# Fitting a nanobody to a lichenan-specific enzyme IIB

How can a binder cover a greasy patch while satisfying the polar groups beside it? The target, the lichenan-specific phosphotransferase enzyme IIB component from Bacillota, poses this problem with a largely helical site where methionines lie near serine, glutamine and arginine.

Target sequence: MGKRRIMLACVAGMSTSLLVSKMQKAAQEKNMDIEIFAVPAPEAMEEIKKELVDAVLLGPQVRFMEPDFKQQLEPQGIVVGVIPMLDYGMMNGSKVLEFAVNLLEK

Starting nanobody: EVQLQESGGGLVQAGGSLRLSCAASGSLAGVLLAGWYRQAPGKQREVVAVIDDEDRTEYVDSVKGRFTISRDNAKNTVYLQMNSLKPEDTAVYYCNVHYLGGRAYEEWGKGTLVTVSS

Computed backbone of the complex, before any changes:
């Protein structure tokens, strides 16, 4: 299994940047070969066309985008989920990383 | 666009209490998530407490049992009651709010300084 790529499709801002940093740290501490990065949600589909990802995590502020993202991406083997609201607010990188890994294992 | 203004910071002795207020210029009725965060000099901003639109709360371990986050939608205000303060709680405290929408907002206050002396 190759290197996993996890995209956060969220709003631009400090909370998203800090969450990504904490997820990257958690993955490093667990010796996981995972690339984690964020893009603004409106740019996500175009960025995926340039380079595929394994998972897309939507920020809770853009959760309304989930049905469209699933319809377009799940047929391509890309899992889609919405980041749990309290984990986003707590910037709990370990829990959000676990959420993403659980999506990938289904 | 909602603006946030924190108040209630100041100098307090260890063991003391402060109540921080975060007043919003608009309605908090559409807020999905509000939180208090803090930043000590030379450190990254860290979470203190969060409250969602169902009043579920979560706290960083270092403040559990001492701090309480709450909100009062009638006053458009988010609060942080801080009891049993320690020198390690010294930081600039920021509130933020998040809204649902296609242009989802993240709004931060300008911060209020809390200094806890030994």
């Amino acid at each position: 299994m190759g290197k996993r790529r996890i995209m956060l499709a969220c709003v631009a801002g400090m909370s998203t940047s800090l969450l990504v940093s904490k997820m990257q740290k958690a993955a490093q501490e667990k010796n996981m070969d995972i690339e984690i990065f964020a893009v603004p949600a409106p740019e996500a589909m175009e960025e995926i066309k340039k380079e595929l990802v394994d998972a897309v995590l939507l920020g809770p502020q853009v959760r309304f985008m989930e049905p469209d993202f699933k319809q377009q991406l799940e047929p391509q083997g890309i899992v889609v989920g919405v980041i749990p609201m309290l984990d986003y607010g707590m910037m709990n990188g370990s829990k959000v990383l676990e959420f993403a890994v659980n999506l990938l294992e289904k | 666009e909602v603006q946030l203004q924190e108040s209630g910071g100041g100098l307090v002795q260890a063991g003391g209490s402060l109540r921080l207020s975060c007043a919003a210029s608009g309605s908090l009725a559409g807020v999905l998530l509000a939180g208090w965060y803090r930043q000590a000099p030379g450190k990254q901003r860290e979470v203190v407490a969060v409250i969602d639109d169902e009043d579920r709360t979560e706290y960083v371990d270092s403040v559990k049992g001492r701090f309480t986050i709450s909100r009062d939608n009638a006053k458009n205000t988010v609060y942080l009651q801080m009891n049993s303060l320690k020198p390690e709680d010294t930081a600039v405290y920021y509130c933020n709010v998040h809204y649902l929408g296609g242009r989802a907002y993240e709004e931060w206050g300008k911060g209020t300084l809390v200094t806890v002396s030994s």

Nothing here is measured: all structures and outcomes are computed predictions. Numbering runs sequentially along each chain, following no antibody scheme. Mutations are always in the binder, whose binding loops are CDR1, CDR2 and CDR3.

## Trial 1: aspartate in place of Gly101

Gly101, in CDR3, makes a backbone-to-backbone hydrogen bond with target Gln61. The aspartate variant is predicted to bind about as tightly as the starting design.

Asp101 finds no steady partner, suggesting that the lost bond is dispensable here. The mutation is not kept.

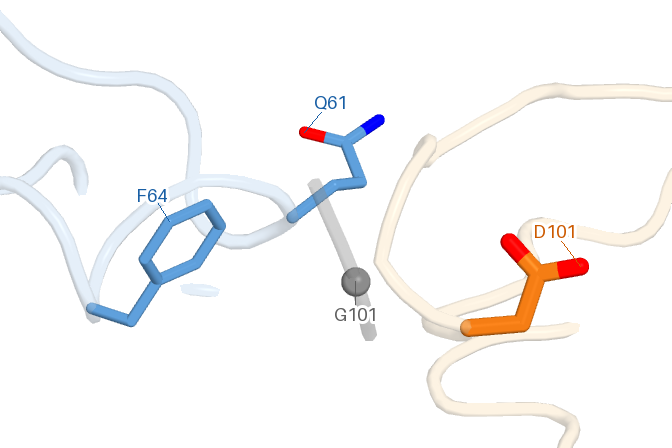
Aspartate (orange) in place of Gly101 (gray), with target Gln61 and Phe64 in blue. Each close-up shows one of several predicted models, with close polar atoms joined by dashes; only those that persist from model to model count as bonds in the text.

## Trial 2: tyrosine in place of Asn96, isoleucine in place of Leu100

In CDR3, Asn96 grazes target Ser15, while Leu100 rests against target Gln61 and Arg63. Predicted binding strength for this variant is lower than for the starting design.

Tyr96 hydrogen-bonds to the backbone of target Gly89, but the binder's Tyr37 loses its own bond there, and Ile100 has no steady contact. The pair seems to swap hydrogen bonds while giving up packing.

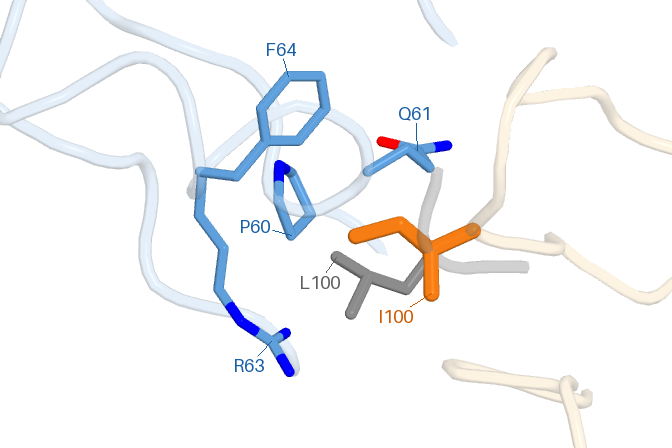
Isoleucine in place of Leu100, with target Pro60, Gln61, Arg63 and Phe64.

## Trial 3: asparagine in place of Gly101

A neutral amide replaces the glycine whose backbone bonds to target Gln61. The computed outcome for binding is essentially no change.

Like aspartate, asparagine makes no lasting contact, so neither appears to offer the target anything. The starting design remains the best so far.

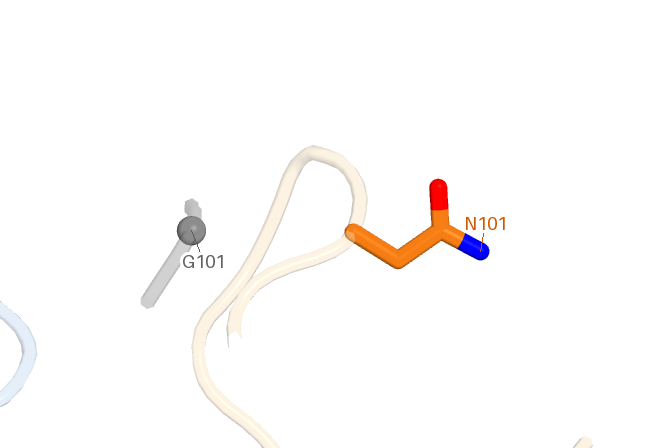
Asparagine in place of Gly101, with the old binder overlaid on the new pose and no target residue near enough to draw.

## Trial 4: glutamate in place of Asp52

Asp52, in CDR2, lies against target Met85 and Leu86. When glutamate is introduced, predicted binding declines.

Glu52 forms a salt bridge with target Arg63, but the binder shifts, and its Leu32 and Leu33 leave target Met85. The charge pair probably cannot repay that lost hydrophobic contact.

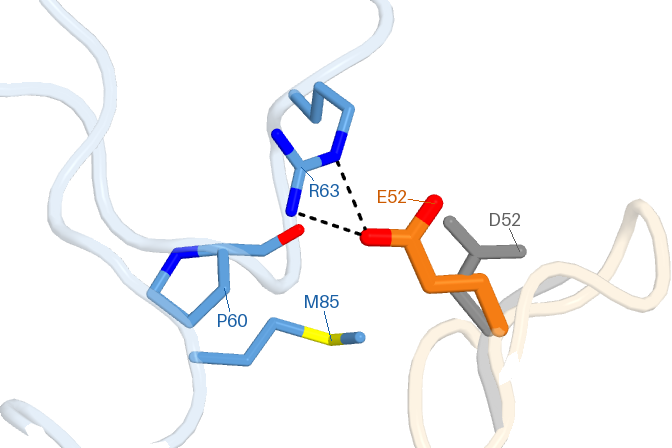
Glutamate in place of Asp52, old binder overlaid on the new pose, with target Pro60, Arg63 and Met85.

## Trial 5: phenylalanine in place of His98, alanine in place of Gly102

In CDR3, His98 hydrogen-bonds to target Gln61, and Gly102 brushes target Phe64. This variant is predicted to bind more tightly than the best design so far.

Phe98 nestles against target Ser15, Gln61 and Tyr88, and binder Glu106 gains a backbone bond to target Ala12. Ala102 makes only glancing contacts but may stiffen the loop. Either mutation could be responsible, and both are carried forward.

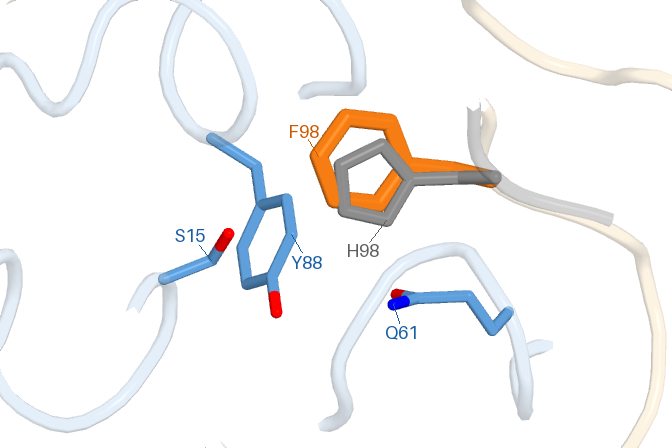
Phenylalanine in place of His98, with target Ser15, Gln61 and Tyr88.

## Trial 6: tryptophan in place of Val50, isoleucine in place of Arg56

In CDR2, Val50 sits against target Gly89 and Met90, while Arg56 skims target Leu86. Modelled binding strength is far lower than for the best design so far.

In a shifted pose, Trp50 meets target Pro60, Met85 and Tyr88, and Ile56 hardly reaches target Arg63. Binder Tyr37 loses its bond to target Gly89. The indole is plausibly too large for valine's space, though its effect is not isolated.

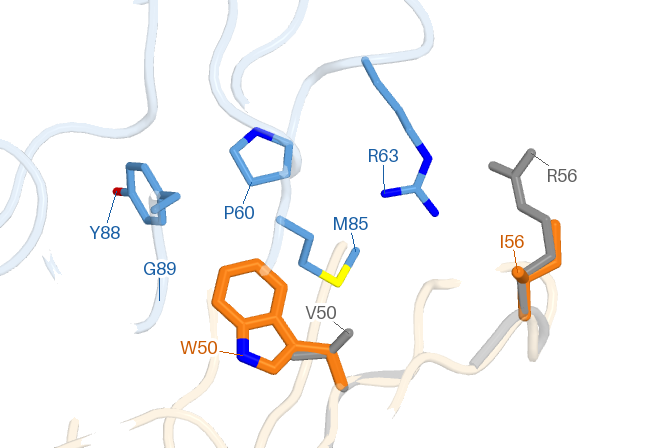
Tryptophan in place of Val50 and isoleucine in place of Arg56, old binder overlaid on the new pose, with target Arg63, Met85 and Tyr88.

## Trial 7: leucine in place of Arg56, serine in place of Gly101

These mutations alter a faint contact with target Leu86 and the glycine bonded to target Gln61. The predicted outcome for binding is a large decline.

Leu56 and Ser101 only graze those respective partners, and the backbone bonds to target Gln61 and Ala12 disappear. Since the Gln61 bond is lost harmlessly in earlier trials, the contacts do not readily explain so large a drop.

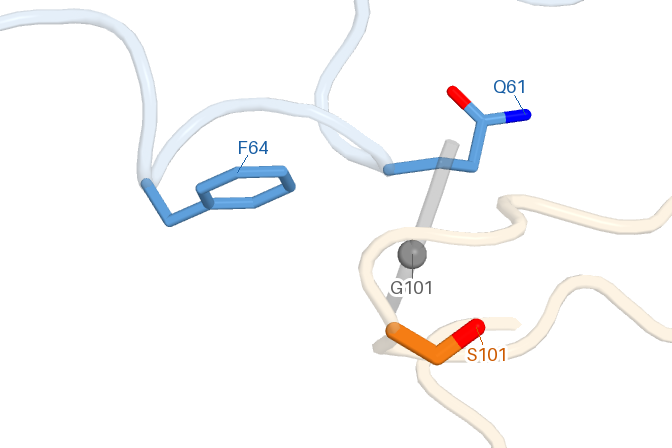
Serine in place of Gly101, with target Gln61 and Phe64.

## Trial 8: histidine in place of Phe98, glutamine in place of Leu100

Phe98 touches target Ser15, Gln61 and Tyr88, and Leu100 now leans on target Arg63 and Phe64. When the polar replacements enter the best design so far, predicted binding improves.

His98 recovers its hydrogen bond to target Gln61 while keeping contact with Tyr88. Gln100 also settles against Gln61, and binder Leu32 gains contact with target Pro60 and Gln61. Polar neighbors may suit this glutamine better than hydrocarbons do. Both mutations are kept, alongside Ala102.

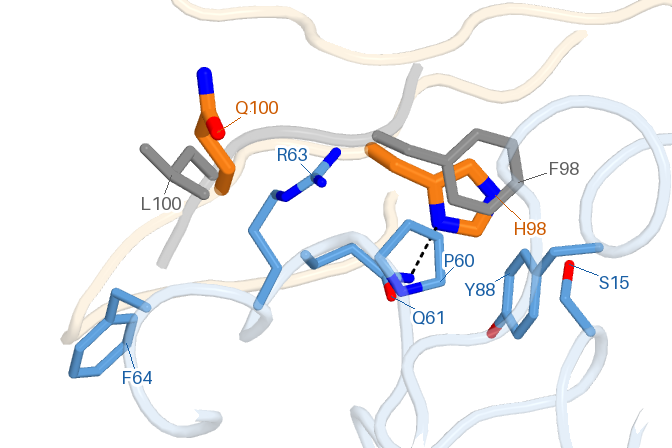
Histidine in place of Phe98 and glutamine in place of Leu100, with target Gln61, Arg63 and Tyr88.

## Trial 9: isoleucine in place of Leu32

Leu32, in CDR1, spans target Pro60, Gln61 and Met85. The isoleucine variant is expected to bind more tightly than the best design so far.

Ile32 has the same partners, while neighboring Leu33 regains contact with target Gly89. Branching nearer the backbone may seat the loop more snugly. Ile32 is carried forward.

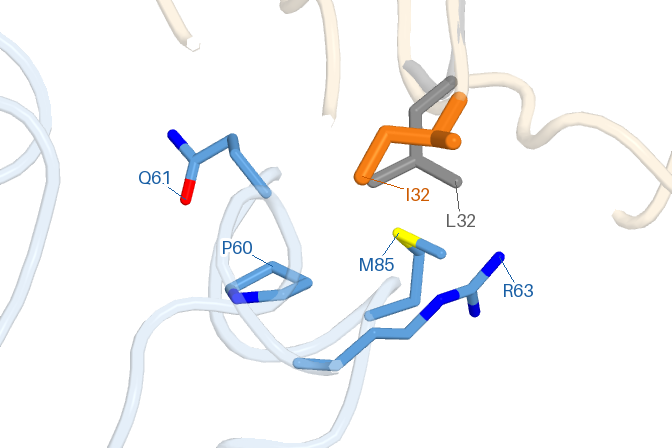
Isoleucine in place of Leu32, with target Pro60, Gln61, Arg63 and Met85.

## Trial 10: phenylalanine in place of Ile32, aspartate in place of Glu106

Ile32 covers target Pro60, Gln61 and Met85. Glu106, in CDR3, hydrogen-bonds to the backbone of target Met14 and Ser15 and to the serine's hydroxyl. Predicted binding strength is far lower than for the best design so far.

The binder adopts a different pose, with Phe32 against target Gln61 and Tyr88, and Asp106 against target Leu18. The ring may be too bulky, the acid too short to reach its partners, or both.

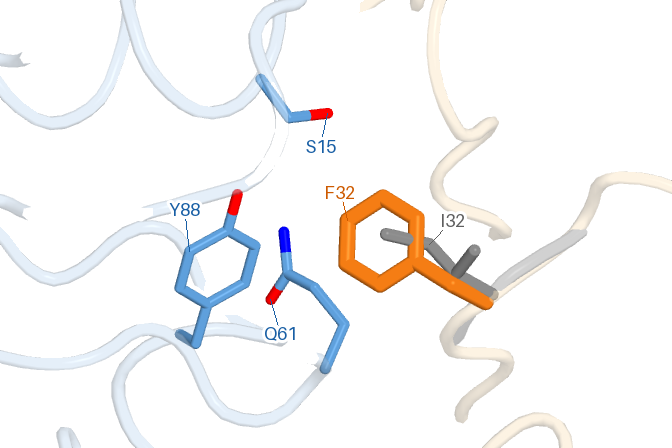
Phenylalanine in place of Ile32, old binder overlaid on the new pose, with target Ser15, Gln61 and Tyr88.

## Trial 11: leucine in place of Ile32, proline in place of Ala104

Both Ile32 and Ala104, a CDR3 residue, touch target Gln61. The computed outcome for binding is a steep decline.

Leu32 keeps isoleucine's partners, Pro104 meets target Val11 instead of Gln61, and binder Gln100 loses a hydrogen bond it has been making to target Arg63. Undoing trial 9 probably accounts for some of the loss, and proline's constrained backbone may add to it.

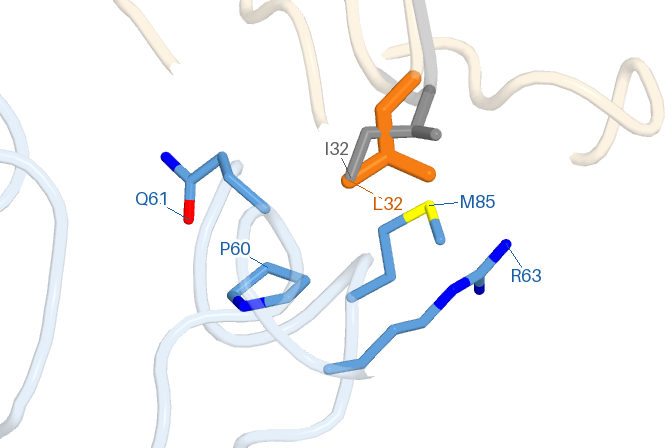
Leucine in place of Ile32, with target Pro60, Gln61, Arg63 and Met85.

## Trial 12: histidine in place of Ile32, glutamine in place of Tyr99

Ile32 lies across target Pro60, Gln61 and Met85, whereas Tyr99 in CDR3 only brushes Gln61. When both mutations are introduced, modelled binding declines.

His32 retains only target Met85, Gln99 stays peripheral, and Gln100 loses its bond to target Arg63. A flat, polar ring probably fills isoleucine's space poorly, though losing the tyrosine could also matter.

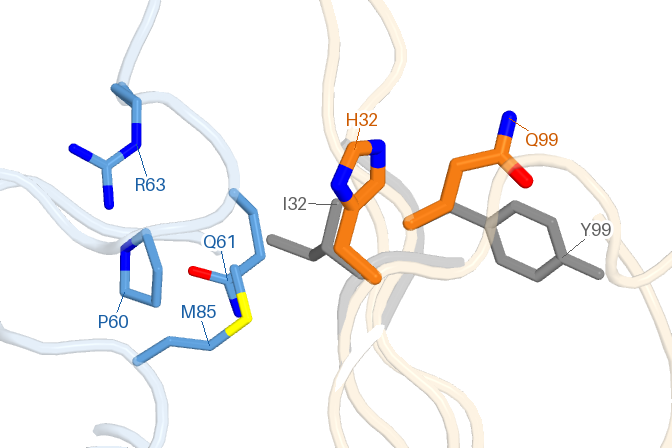
Histidine in place of Ile32 and glutamine in place of Tyr99, with target Pro60, Gln61 and Met85.

## Trial 13: phenylalanine in place of His98, aspartate in place of Ala104

His98 hydrogen-bonds to target Gln61 and touches target Tyr88, while Ala104 abuts Gln61. This variant is predicted to bind far less tightly than the best design so far.

Phe98 contacts target Ser15 and Tyr88, and Asp104 just reaches target Ala12. Neither they nor Gln100 now lie against target Gln61. Because Phe98 belongs to a favorable pair in trial 5, suspicion falls on the aspartate or on phenylalanine's changed surroundings.

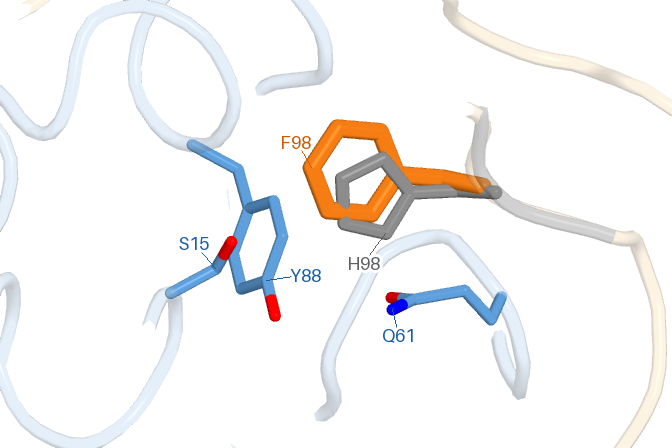
Phenylalanine in place of His98, with target Ser15, Gln61 and Tyr88.

## Trial 14: valine in place of Ile32, tyrosine in place of Asp52

Ile32 reaches target Pro60, Gln61 and Met85, and Asp52 touches target Leu86. Computed binding strength is lower than for the best design so far.

Tyr52 covers target Met85 and Leu86, but Val32 keeps only Met85, and Gln100 loses its bond to target Arg63. Valine may be a carbon too short, although the tyrosine could share the blame.

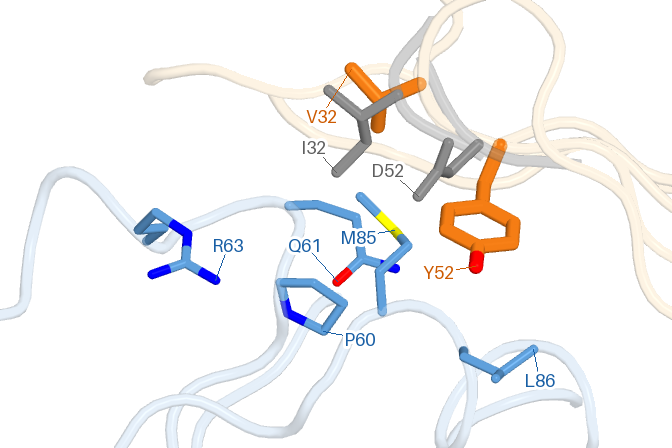
Valine in place of Ile32 and tyrosine in place of Asp52, with target Pro60, Gln61, Met85 and Leu86.

## Trial 15: threonine in place of Arg56

A short, neutral side chain replaces the arginine that skims target Leu86. The predicted outcome for binding is little or no change.

Thr56 sits more firmly against that leucine, and binder Trp108 picks up target Met91. These contacts apparently add little, and Arg56 stays.

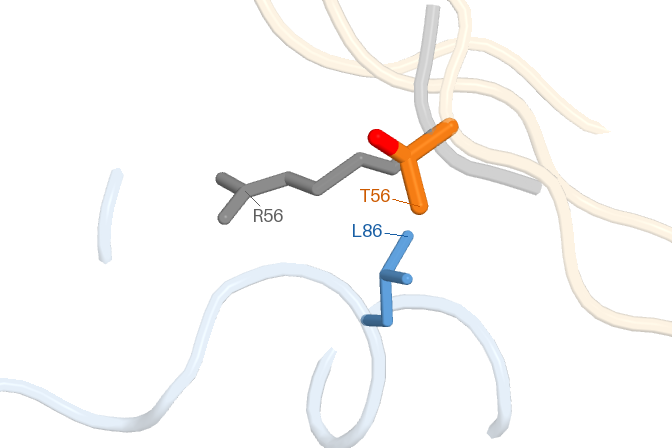
Threonine in place of Arg56, with target Leu86.

## Trial 16: serine in place of Leu33

Leu33, in CDR1, rests on target Met85 and Gly89. When serine is introduced, predicted binding weakens.

Ser33 still touches target Met85 but misses Gly89, and Gln100's bond to target Arg63 is lost. A small hydroxyl side chain is probably poor cover for this nonpolar surface.

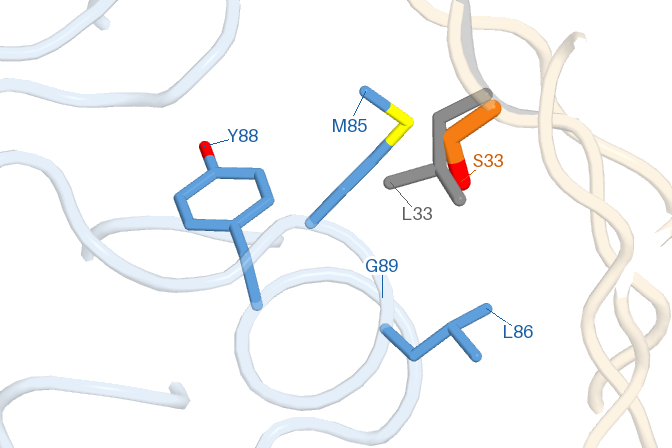
Serine in place of Leu33, with target Met85, Leu86, Tyr88 and Gly89.

## Trial 17: tyrosine in place of Ala104

The small Ala104 tucks against target Gln61. The tyrosine variant is predicted to bind less tightly than the best design so far.

Tyr104 spreads over target Val11, Pro42, Gln61, Val62, Phe64 and Met65. However, binder Gly101 loses its backbone bond to target Gln61, and Glu106 fits less closely against target Ser15. The ring may gain its broader contact by unseating the loop.

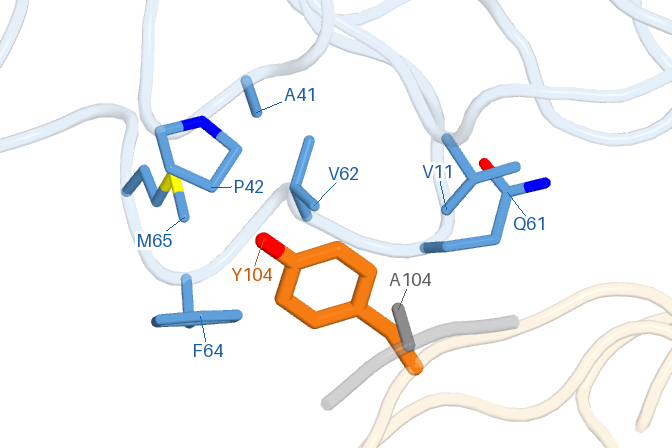
Tyrosine in place of Ala104, with target Val11, Pro42, Gln61 and Phe64.

## Trial 18: phenylalanine in place of Tyr59

Tyr59, in CDR2, makes only marginal contact with target Met90. Predicted binding strength is about level with the best design so far.

Phe59 is equally marginal, so the hydroxyl seems unimportant to the interface. Tyr59 is retained.

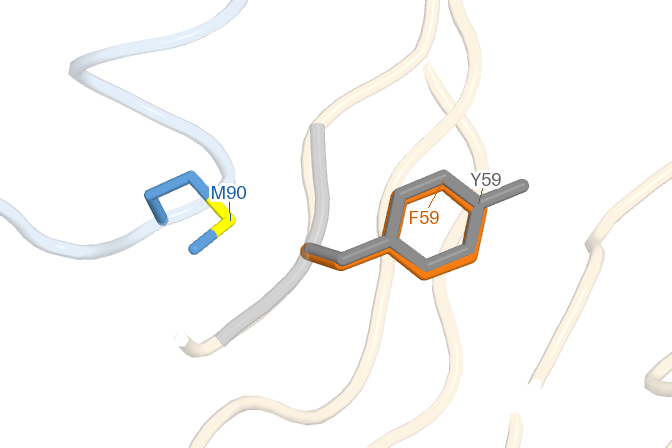
Phenylalanine in place of Tyr59, with target Met90.

## What this target wants from a binder

The best design overall emerges from trial 9 and is predicted to bind far better than the start. It carries isoleucine in place of Leu32, glutamine in place of Leu100 and alanine in place of Gly102, and its interface is modelled with confidence.

Final sequence: EVQLQESGGGLVQAGGSLRLSCAASGSLAGVILAGWYRQAPGKQREVVAVIDDEDRTEYVDSVKGRFTISRDNAKNTVYLQMNSLKPEDTAVYYCNVHYQGARAYEEWGKGTLVTVSS

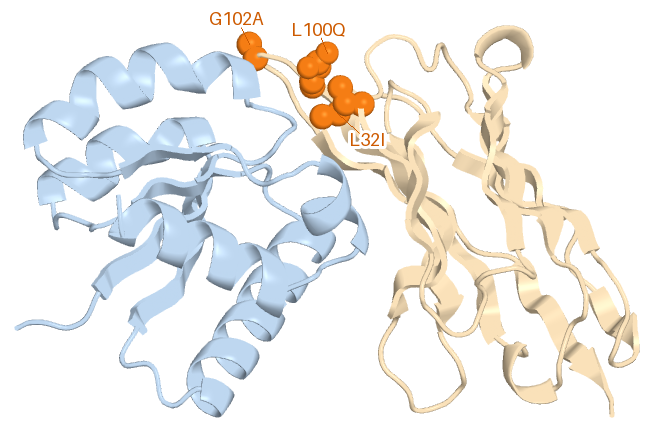
The final complex, with the target pale blue, the binder pale orange and the side chains that differ from the start as orange spheres.

Over target Met85, the predictions favor medium-sized aliphatic side chains: isoleucine at binder position 32, which also reaches target Pro60 and Gln61, and leucine at 33. Around target Gln61, they favor polar His98 and Gln100 in a loop with small residues at 101, 102 and 104. Binder Gln100 and Asp53 engage target Arg63 through a hydrogen bond and a salt bridge, respectively.

The favored design also keeps Glu106, long enough to hydrogen-bond to target Met14 and Ser15, and a compact Val50 against target Gly89 and Met90. Framework residues Tyr37, Arg45, Val47 and Trp108 help cover the target's methionines, though no trial tests them.

The predictions disfavor glutamate at binder position 52, serine at 33 and tyrosine at 104. With less certainty, since the mutations come in pairs, they also disfavor rings or valine at 32, tryptophan at 50, proline or aspartate at 104, and a shorter acid at 106. Above all, they favor refining the existing fit over adding contacts that displace it.